# Mutating a nanobody against HIV-1 protease

The target was HIV-1 protease: PQITLWQRPIVTIKIGGQLREALLNTGADDTVLEDIDLPGRWKPKLIVGIGGFVKVRQYEQVPIEIAGHKVVGTVLIGPTPSNIIGRNLMTQLGATLNF

The starting nanobody, numbered sequentially along its chain, was: QVQLVESGGGPVEAGGSLRLSCAASGRAAGAYLYAWFRQAPGKEREFLSVLNWRSGSTSIADSVKGRFTMSRDPAKITVYLQMNGLKPEDTAVYYCAAKVIRGDDFGYYRVEKLDWGQGTQVTVSS

In silico complex, binder last:
């Protein structure tokens, strides 16, 4: 997929059988989504961002479809003002910045 | 990576005030998020505040809201934690931490992946 920098790169994702919108964010290391009920094991993790400090559930090897492309990776589930797709999954999509 | 040096800790009487400093060196401070944490003996590390260097925006943990504030001095590449109304339960080692911000301001970062200072001890006597 190709994304231009002057537009907000919001894409549709499918995860746990649920559809959501998420922002592709090259500044984020990790993928953080809210209000998703996932099966399986998870670990508690602590994350910090400009909006504060959040305790999340870390799920590994989660199947997720991003803009129609199926990938598998780590997803952090917890309260976030915006659903964020970070670099850990964007690298699997082959996403590039074009100037 | 950024190198962080905390200072300003020490003994203080209950009800008193301290201002902690965290001097940053290395890469440009404007690309960093800065945070304060503390750790009391036998307890897990506790988040206190976070600041986006470029915007100056801050967020403060509810447990210390109204008593602690975070600020910066762009000329000195330094962030501060102003602590007022100190209580014995504020006794802890206080840590400064930072993370390079890439892209938009809305990213989240794992606490274990931050750059950490060595800490400064605050001891509040009753």
């Amino acid at each position: 997929p190709q994304i231009t920098l002057w537009q907000r790169p919001i894409v549709t994702i499918k995860i746990g059988g649920q559809l959501r919108e998420a922002l592709l964010n090259t500044g984020a290391d990790d993928t953080v989504l809210e209000d998703i009920d996932l099966p399986g094991r998870w670990k508690p993790k602590l994350i910090v961002g400009i909006g504060g400090f959040v305790k999340v559930r870390q799920y590994e090897q989660v199947p997720i479809e991003i803009a129609g492309h199926k990938v598998v990776g780590t997803v952090l589930i917890g309260p976030t003002p915006s659903n964020i797709i970070g670099r850990n999954l964007m690298t699997q999509l082959g996403a590039t910045l074009n100037f | 990576q950024v190198q962080l040096v905390e200072s300003g800790g020490g003994p203080v009487e209950a009800g008193g005030s301290l201002r902690l400093s965290c001097a940053a060196s290395g890469r440009a401070a404007g690309a960093y998020l800065y945070a304060w944490f503390r750790q009391a003996p036998g307890k897990e590390r506790e988040f206190l505040s976070v600041l986006n260097w470029r915007s100056g925006s801050t967020s403060i943990a509810d447990s210390v809201k109204g008593r602690f504030t975070m600020s910066r001095d762009p000329a000195k590449i330094t962030v501060y934690l102003q602590m007022n109304g100190l209580k014995p339960e504020d006794t802890a080692v206080y840590y400064c931490a930072a993370k390079v911000i890439r892209g938009d301001d809305f990213g989240y970062y794992r606490v274990e992946k931050l750059d950490w200072g060595q800490g400064t001890q605050v001891t509040v006597s009753s």

All structures and outcomes here were computed, not measured, and come from scoring the interfaces of predicted complexes.

## Trial 1: S57->R, S59->N and F106->L

S57->R, S59->N and F106->L together improved predicted binding over the starting design. In CDR2, N59 hydrogen-bonded to the backbone of target G51, which serine had only brushed. In CDR3, L106 packed against target R8 and I84, where phenylalanine had just grazed I84. R57 made no lasting contact, but binder D104 gained a hydrogen bond to target N25. No mutation could be credited alone, and all three entered the template, the running best design.

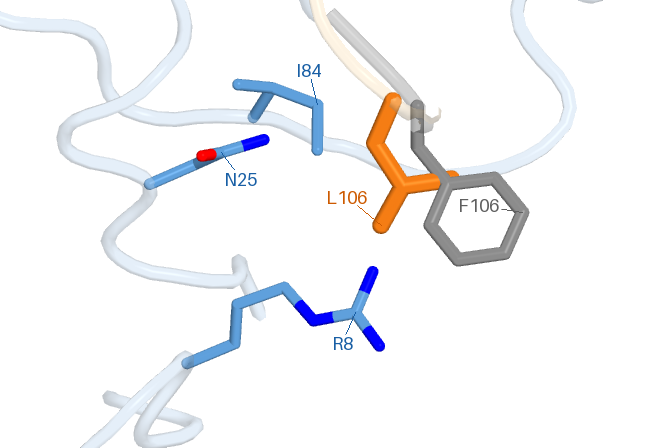
F106->L beside target R8, N25 and I84, with the old side chain gray, the new one orange and target residues blue. Dashes in these pictures mark polar contacts in a single prediction; a bond that most other predictions lack is treated as absent in the text.

## Trial 2: R102->Q and G107->S

With R102->Q and G107->S, both in CDR3, the design scored above the template. Glycine had lain loosely near target N25, G27 and A28. Serine's small hydroxyl side chain hydrogen-bonded to N25 and the G27 backbone, and the residue packed on A28. Q102 lost arginine's faint contacts with target G27 and R87, so the serine seemed the likelier contributor. Both mutations were kept.

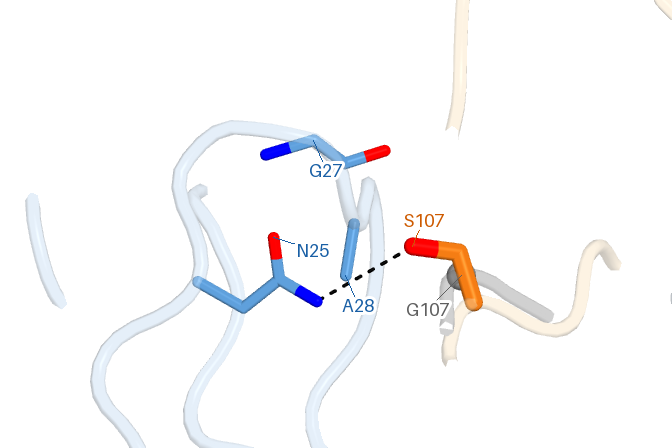
G107->S with target N25, G27 and A28.

## Trial 3: E112->D and K113->S

The CDR3 pair E112->D and K113->S made a better predicted binder. The shorter aspartate preserved the salt bridge to target K45, and S113 lightly touched target D29. Binder Y108 and V111 gained packing on target G51 and F53, respectively, while binder R110 lost its hydrogen bond to target Q58. The benefit may have come from a subtle resettling of the loop. This design became the template.

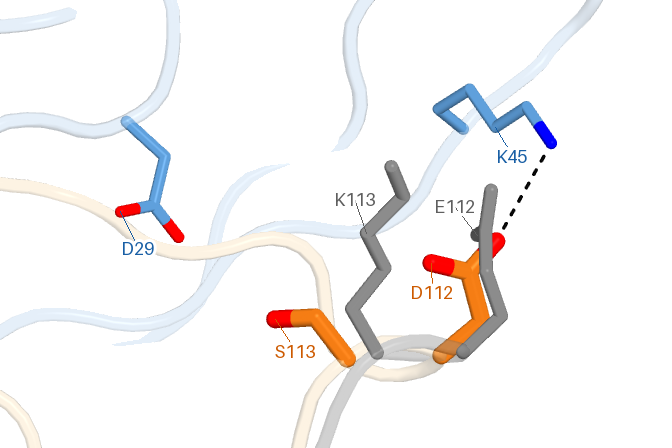
E112->D and K113->S with target D29 and K45.

## Trial 4: L51->F and D112->I

L51->F and D112->I scored far below the template, and the complex could not be modelled with confidence. Isoleucine has no charge to sustain the salt bridge with target K45. L51 in CDR2 had scarcely met target I50, but a bulky ring there might have disturbed the nanobody itself. Neither explanation could be confirmed, and the pair was dropped.

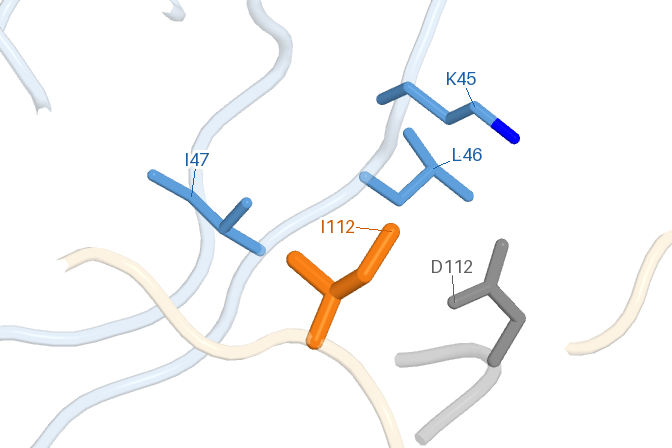
D112->I with target K45, L46 and I47, the variant laid onto the earlier design's pose.

## Trial 5: V50->I and Y109->N

Predicted binding was greatly reduced by V50->I and Y109->N. In CDR2, isoleucine covered target V48, G49 and I50 as valine had. In CDR3, N109 kept the main-chain hydrogen bond to target V48 but lacked tyrosine's packing on D29 and its bond to the G27 backbone, plausibly for want of reach. Binder L33 and L114 also lost some packing. The template stood.

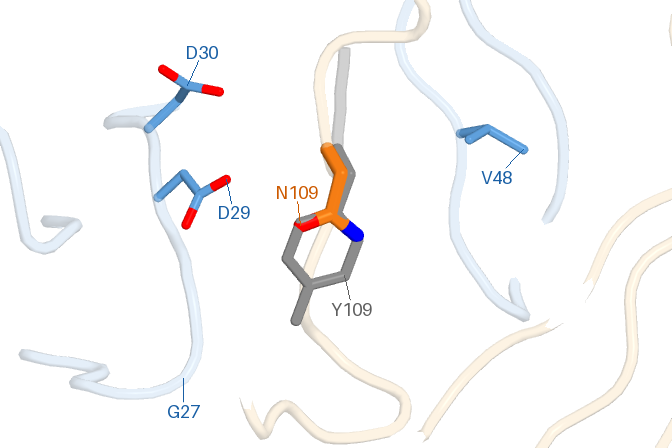
Y109->N with target G27, D29, D30 and V48.

## Trial 6: Y32->N and V50->N

Y32->N and V50->N gave a much poorer predicted binder. Y32 in CDR1 had only skimmed target I50, and N32 had no stable contact. Binder N50 left valine's site on target V48, G49 and I50 for F53, while binder L33 and F47 lost their packing on that same stretch. A polar amide probably suited this nonpolar patch badly, shifting the pose. Both were discarded.

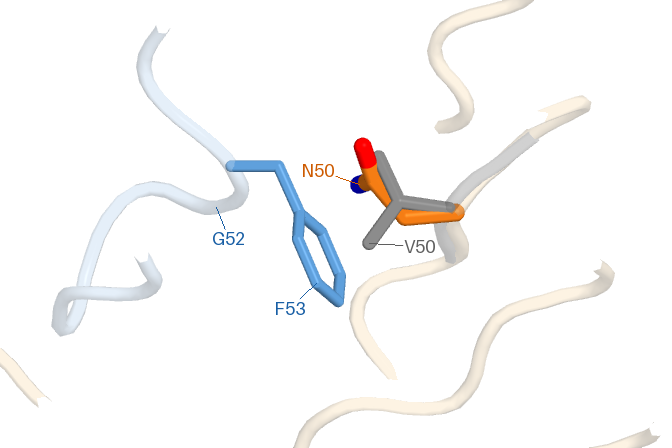
V50->N with target G52 and F53, the old binder laid onto the new pose.

## Trial 7: N52->Q and S107->Y

The design carrying N52->Q and S107->Y scored well below the template and was set aside. Q52 in CDR2 rested on target I50, just as asparagine had. Y107 still packed on target A28 but lost the hydrogen bond to N25. Tyrosine carries its hydroxyl at the far end of a large ring, so it probably could not stand in for serine's close approach.

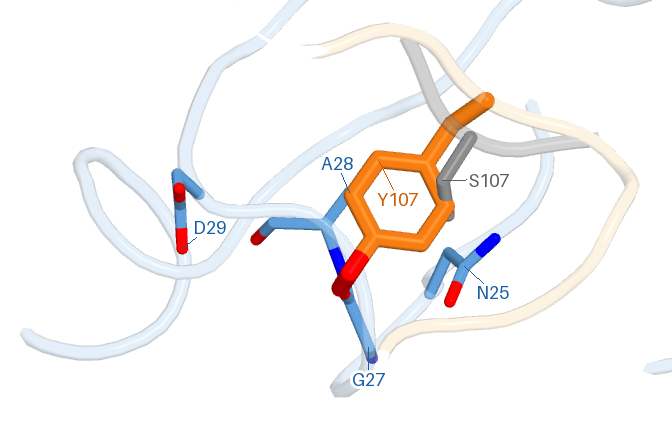
S107->Y with target N25, G27, A28 and D29.

## Trial 8: I101->F, L106->I and R110->G

Three CDR3 mutations, I101->F, L106->I and R110->G, sharply reduced predicted binding. G110 gave up arginine's packing and salt bridge with target D30, and neighboring binder V111 came away from target I47 and V48. Glycine removes the charge and loosens the backbone, making it a plausible cause. Meanwhile, F101 lost faint contacts with target D29 and R87, and I106 packed on target I84. None was retained.

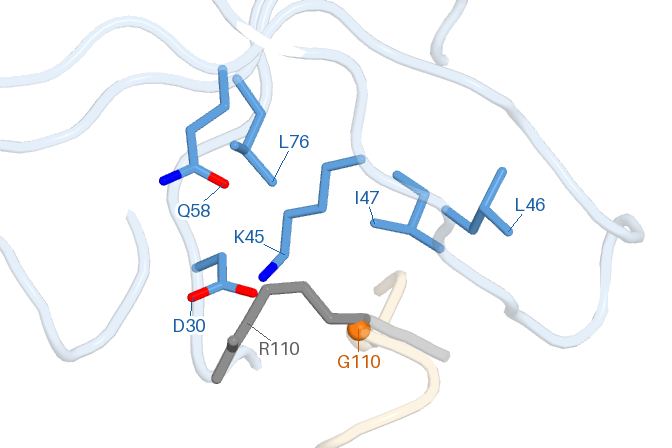
R110->G with target D30, K45, L46, I47, Q58 and L76.

## Trial 9: N59->S and S107->G

Restoring two starting residues, with N59->S and S107->G, made a far poorer predicted binder. N59 had been hydrogen-bonding to the backbone of both target I50 and G51, whereas serine reached only I50. G107 lost the bond to target N25 and the packing on A28. Each reversion removed a polar anchor, so this trial could not separate their costs. The template was unchanged.

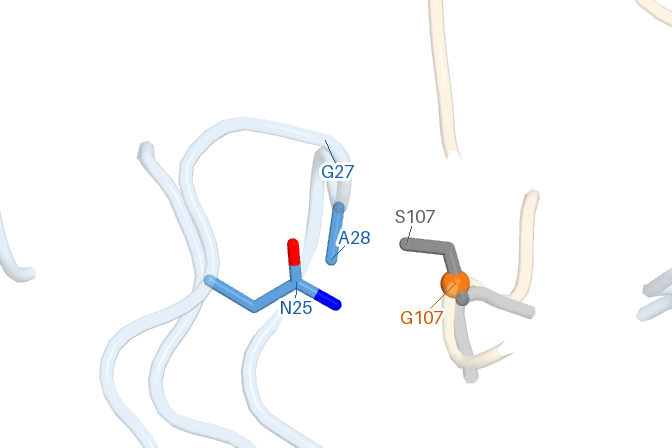
S107->G with target N25, G27 and A28.

## Trial 10: D104->L and Y108->T

D104->L and Y108->T scored far below the template, with no trustworthy pose. Leucine cannot replace aspartate's hydrogen bond to target N25. Y108 had spread across target I47, V48, G49, G51, V54 and P81, a surface that threonine is probably too small to cover. Either CDR3 mutation might have been responsible, and both were rejected.

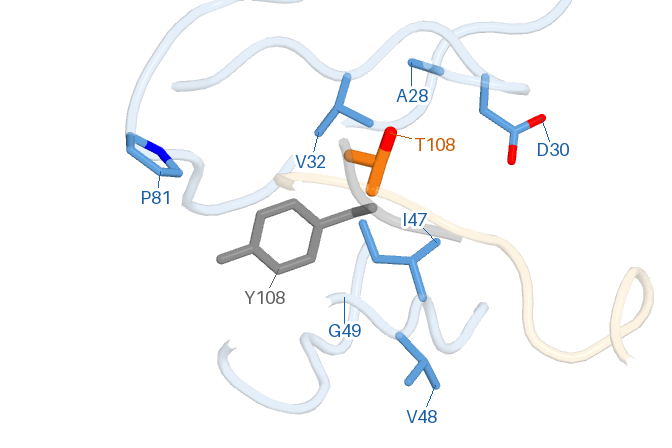
Y108->T with target A28, D30, V32, I47, V48, G49 and P81.

## Trial 11: L51->I, D104->Y and S113->G

Predicted binding fell steeply with L51->I, D104->Y and S113->G, and again the binder's placement was uncertain. L51 and S113 had only fringe contacts, with target I50 and D29, respectively. D104 had bonded to target N25, and its replacement in two successive trials hinted that a small polar side chain suited that spot, although other mutations accompanied it both times. The template was kept.

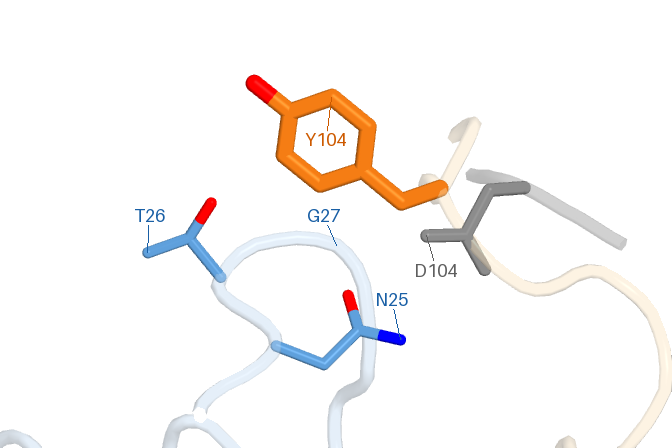
D104->Y with target N25, T26 and G27.

## Trial 12: L106->F and Y109->F

L106->F and Y109->F produced a poorer predicted binder, which was not adopted. F109 retained the packing on target D29 and the main-chain bond to V48, but without a hydroxyl it lost the bond to the G27 backbone. Asparagine had lost that bond too, suggesting that both the ring and its polar tip mattered. F106 packed on target S82, where leucine had been loosely placed, and may also have contributed.

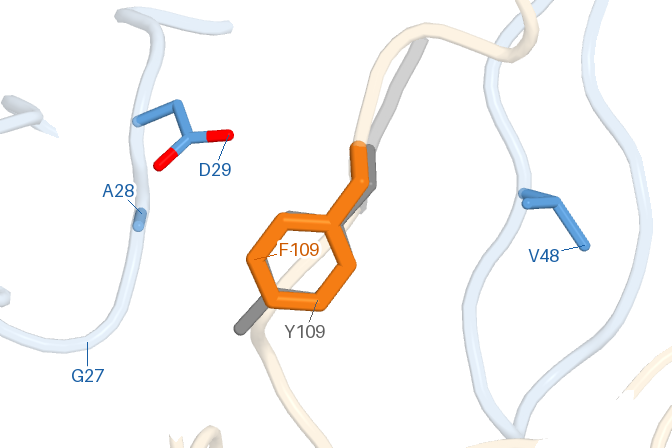
Y109->F with target G27, A28, D29 and V48.

## Trial 13: N59->S and I101->G

N59->S and I101->G left predicted binding essentially unchanged, so the template stayed. S59 again bonded to the backbone of target I50 but not G51, and G101 shed only marginal contacts with target D29 and R87. Since N59->S was tolerated here, S107->G became the likelier cause of the large drop in trial 9, unless G101 was compensating.

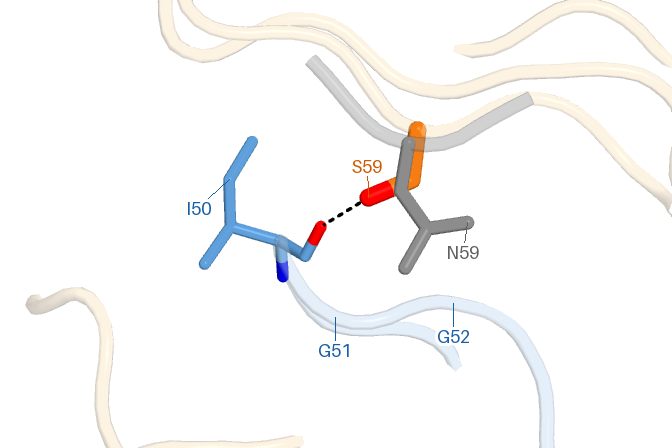
N59->S with target I50, G51 and G52.

## Trial 14: N52->D, D105->E and S113->H

The combination of N52->D, D105->E and S113->H scored below the template. D52 still lay against target I50, but the longer E105 in CDR3 only brushed it, where aspartate had packed. H113 made no persistent contact. A looser fit and added charge beside nonpolar I50 may have outweighed binder D104's new salt bridge to target R8 and binder R110's restored bond to target Q58. All three were dropped.

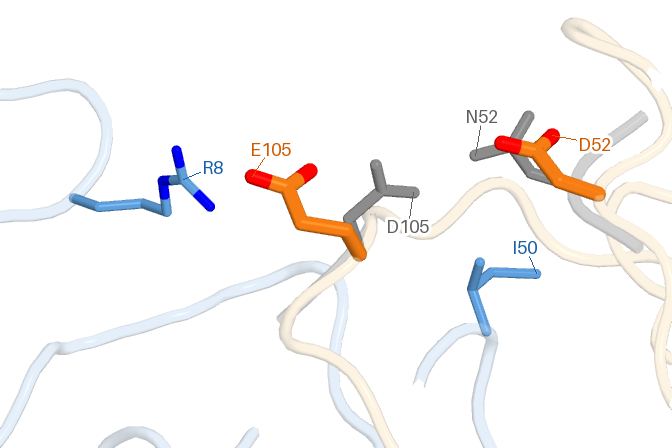
D105->E and N52->D with target R8 and I50.

## Trial 15: L33->Y, N59->W and S107->T

L33->Y, N59->W and S107->T reduced predicted binding greatly and were discarded. Y33 in CDR1 still packed on target G49 and I50, and T107 preserved serine's contacts with target N25 and A28. W59 lost the backbone bond to target I50, kept that to G51, and packed on G51 and G52. Elsewhere, binder D104 lost its bond to target N25, and binder V50 and N52 lost packing. Three larger side chains may have displaced their neighbors.

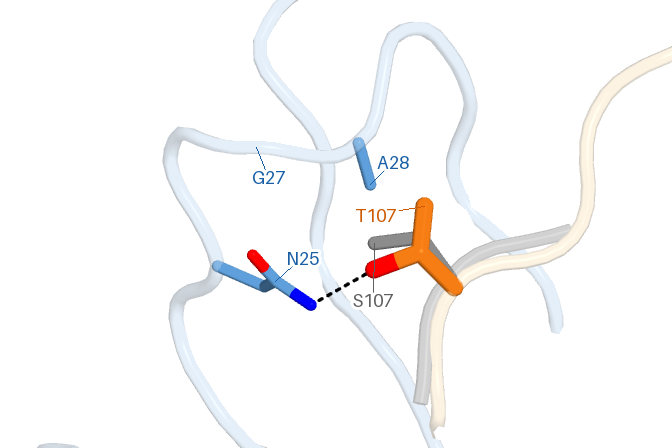
S107->T with target N25, G27 and A28.

## Trial 16: L51->M and R57->Y

With L51->M and R57->Y in CDR2, the design scored about level with the template, which was retained. Methionine, like leucine, hardly touched target I50. R57 had come to pack against that residue in the template, and tyrosine did likewise. Either long side chain could apparently supply this contact, with no evident need for a positive charge.

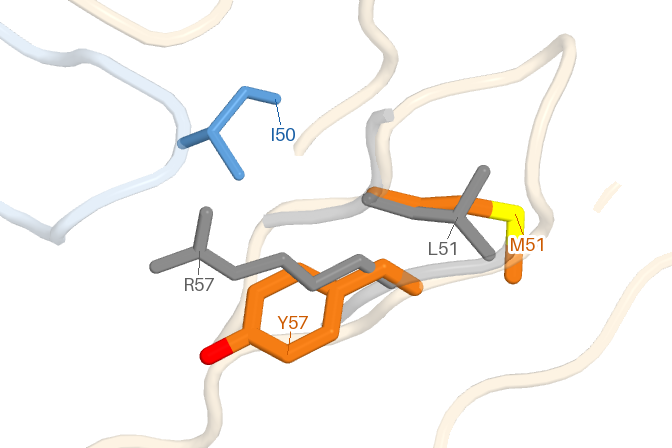
R57->Y and L51->M with target I50.

## Trial 17: N59->Q and D105->I

N59->Q and D105->I yielded a much poorer predicted binder and were not kept. Q59 packed on target G51 but formed neither of asparagine's backbone hydrogen bonds, perhaps because the extra methylene misplaced its amide. I105 only grazed target I50, despite being hydrophobic. Like glutamate before it, isoleucine did not reproduce aspartate's packing, suggesting that local shape mattered more than hydrophobicity.

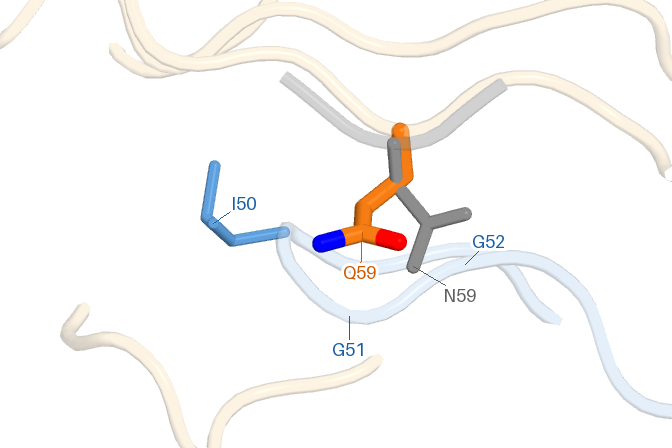
N59->Q with target I50, G51 and G52.

## Trial 18: L33->V and L106->I

L33->V and L106->I scored far below the template and were rejected. The shorter V33 lost leucine's packing on target G49 and I50, a plausible cause. I106 packed on target I84, where leucine had made only light contacts, and binder D104 gained a salt bridge to target R8. However, I106 had also featured in the large drop of trial 8, so its branching close to the backbone may have carried a cost.

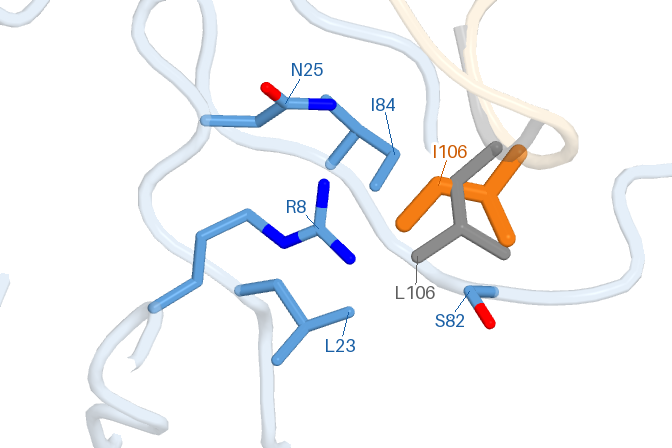
L106->I with target R8, L23, N25, S82 and I84.

## The final design

The best design overall came from trial 3: QVQLVESGGGPVEAGGSLRLSCAASGRAAGAYLYAWFRQAPGKEREFLSVLNWRSGRTNIADSVKGRFTMSRDPAKITVYLQMNGLKPEDTAVYYCAAKVIQGDDLSYYRVDSLDWGQGTQVTVSS

It carried S57->R, S59->N, R102->Q, F106->L, G107->S, E112->D and K113->S. It scored far above the starting design, and its interface was predicted with confidence.

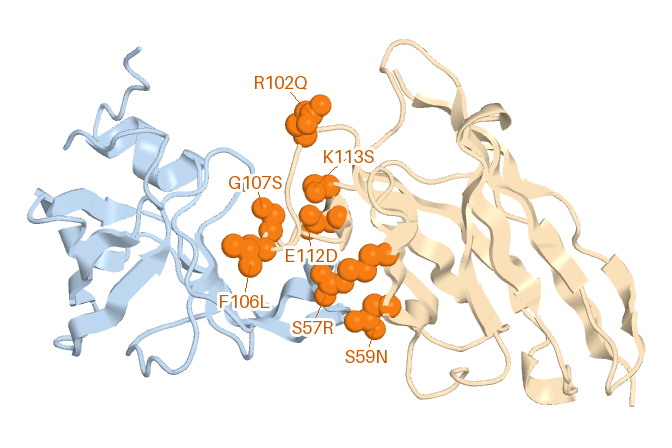
The whole final complex, with the target pale blue, the binder pale orange and side chains that differ from the start as orange spheres.

## What this target wants from a binder

The predictions favored a CDR3 that combined backbone pairing with well-placed side chains. Binder Y109 and V111 formed main-chain hydrogen bonds with target V48 and L46, while the large ring of Y108 covered the surface from target I47 to V54, along with P81. Small polar D104 and S107 bonded to target N25, and the Y109 hydroxyl reached the G27 backbone. Binder K99, R110 and D112 supplied opposite charges to target D29, D30 and K45, respectively.

Around target V48 to F53, the predictions favored nonpolar packing from binder L33, V50, L114 and framework F37 and F47. Compact polar residues at binder 52, 59 and 105 fitted beside target I50, with asparagine or serine at 59 bonding to its backbone. Leucine was the preferred residue at binder 106, while positions 51, 57 and 101 each tolerated a replacement.

Because mutations always came in groups, each warning remains an inference. The predictions argued against removing the charges at binder 110 and 112, shrinking 33, 108 or 109, making 50 polar, and putting bulky or nonpolar side chains at 104 or 107.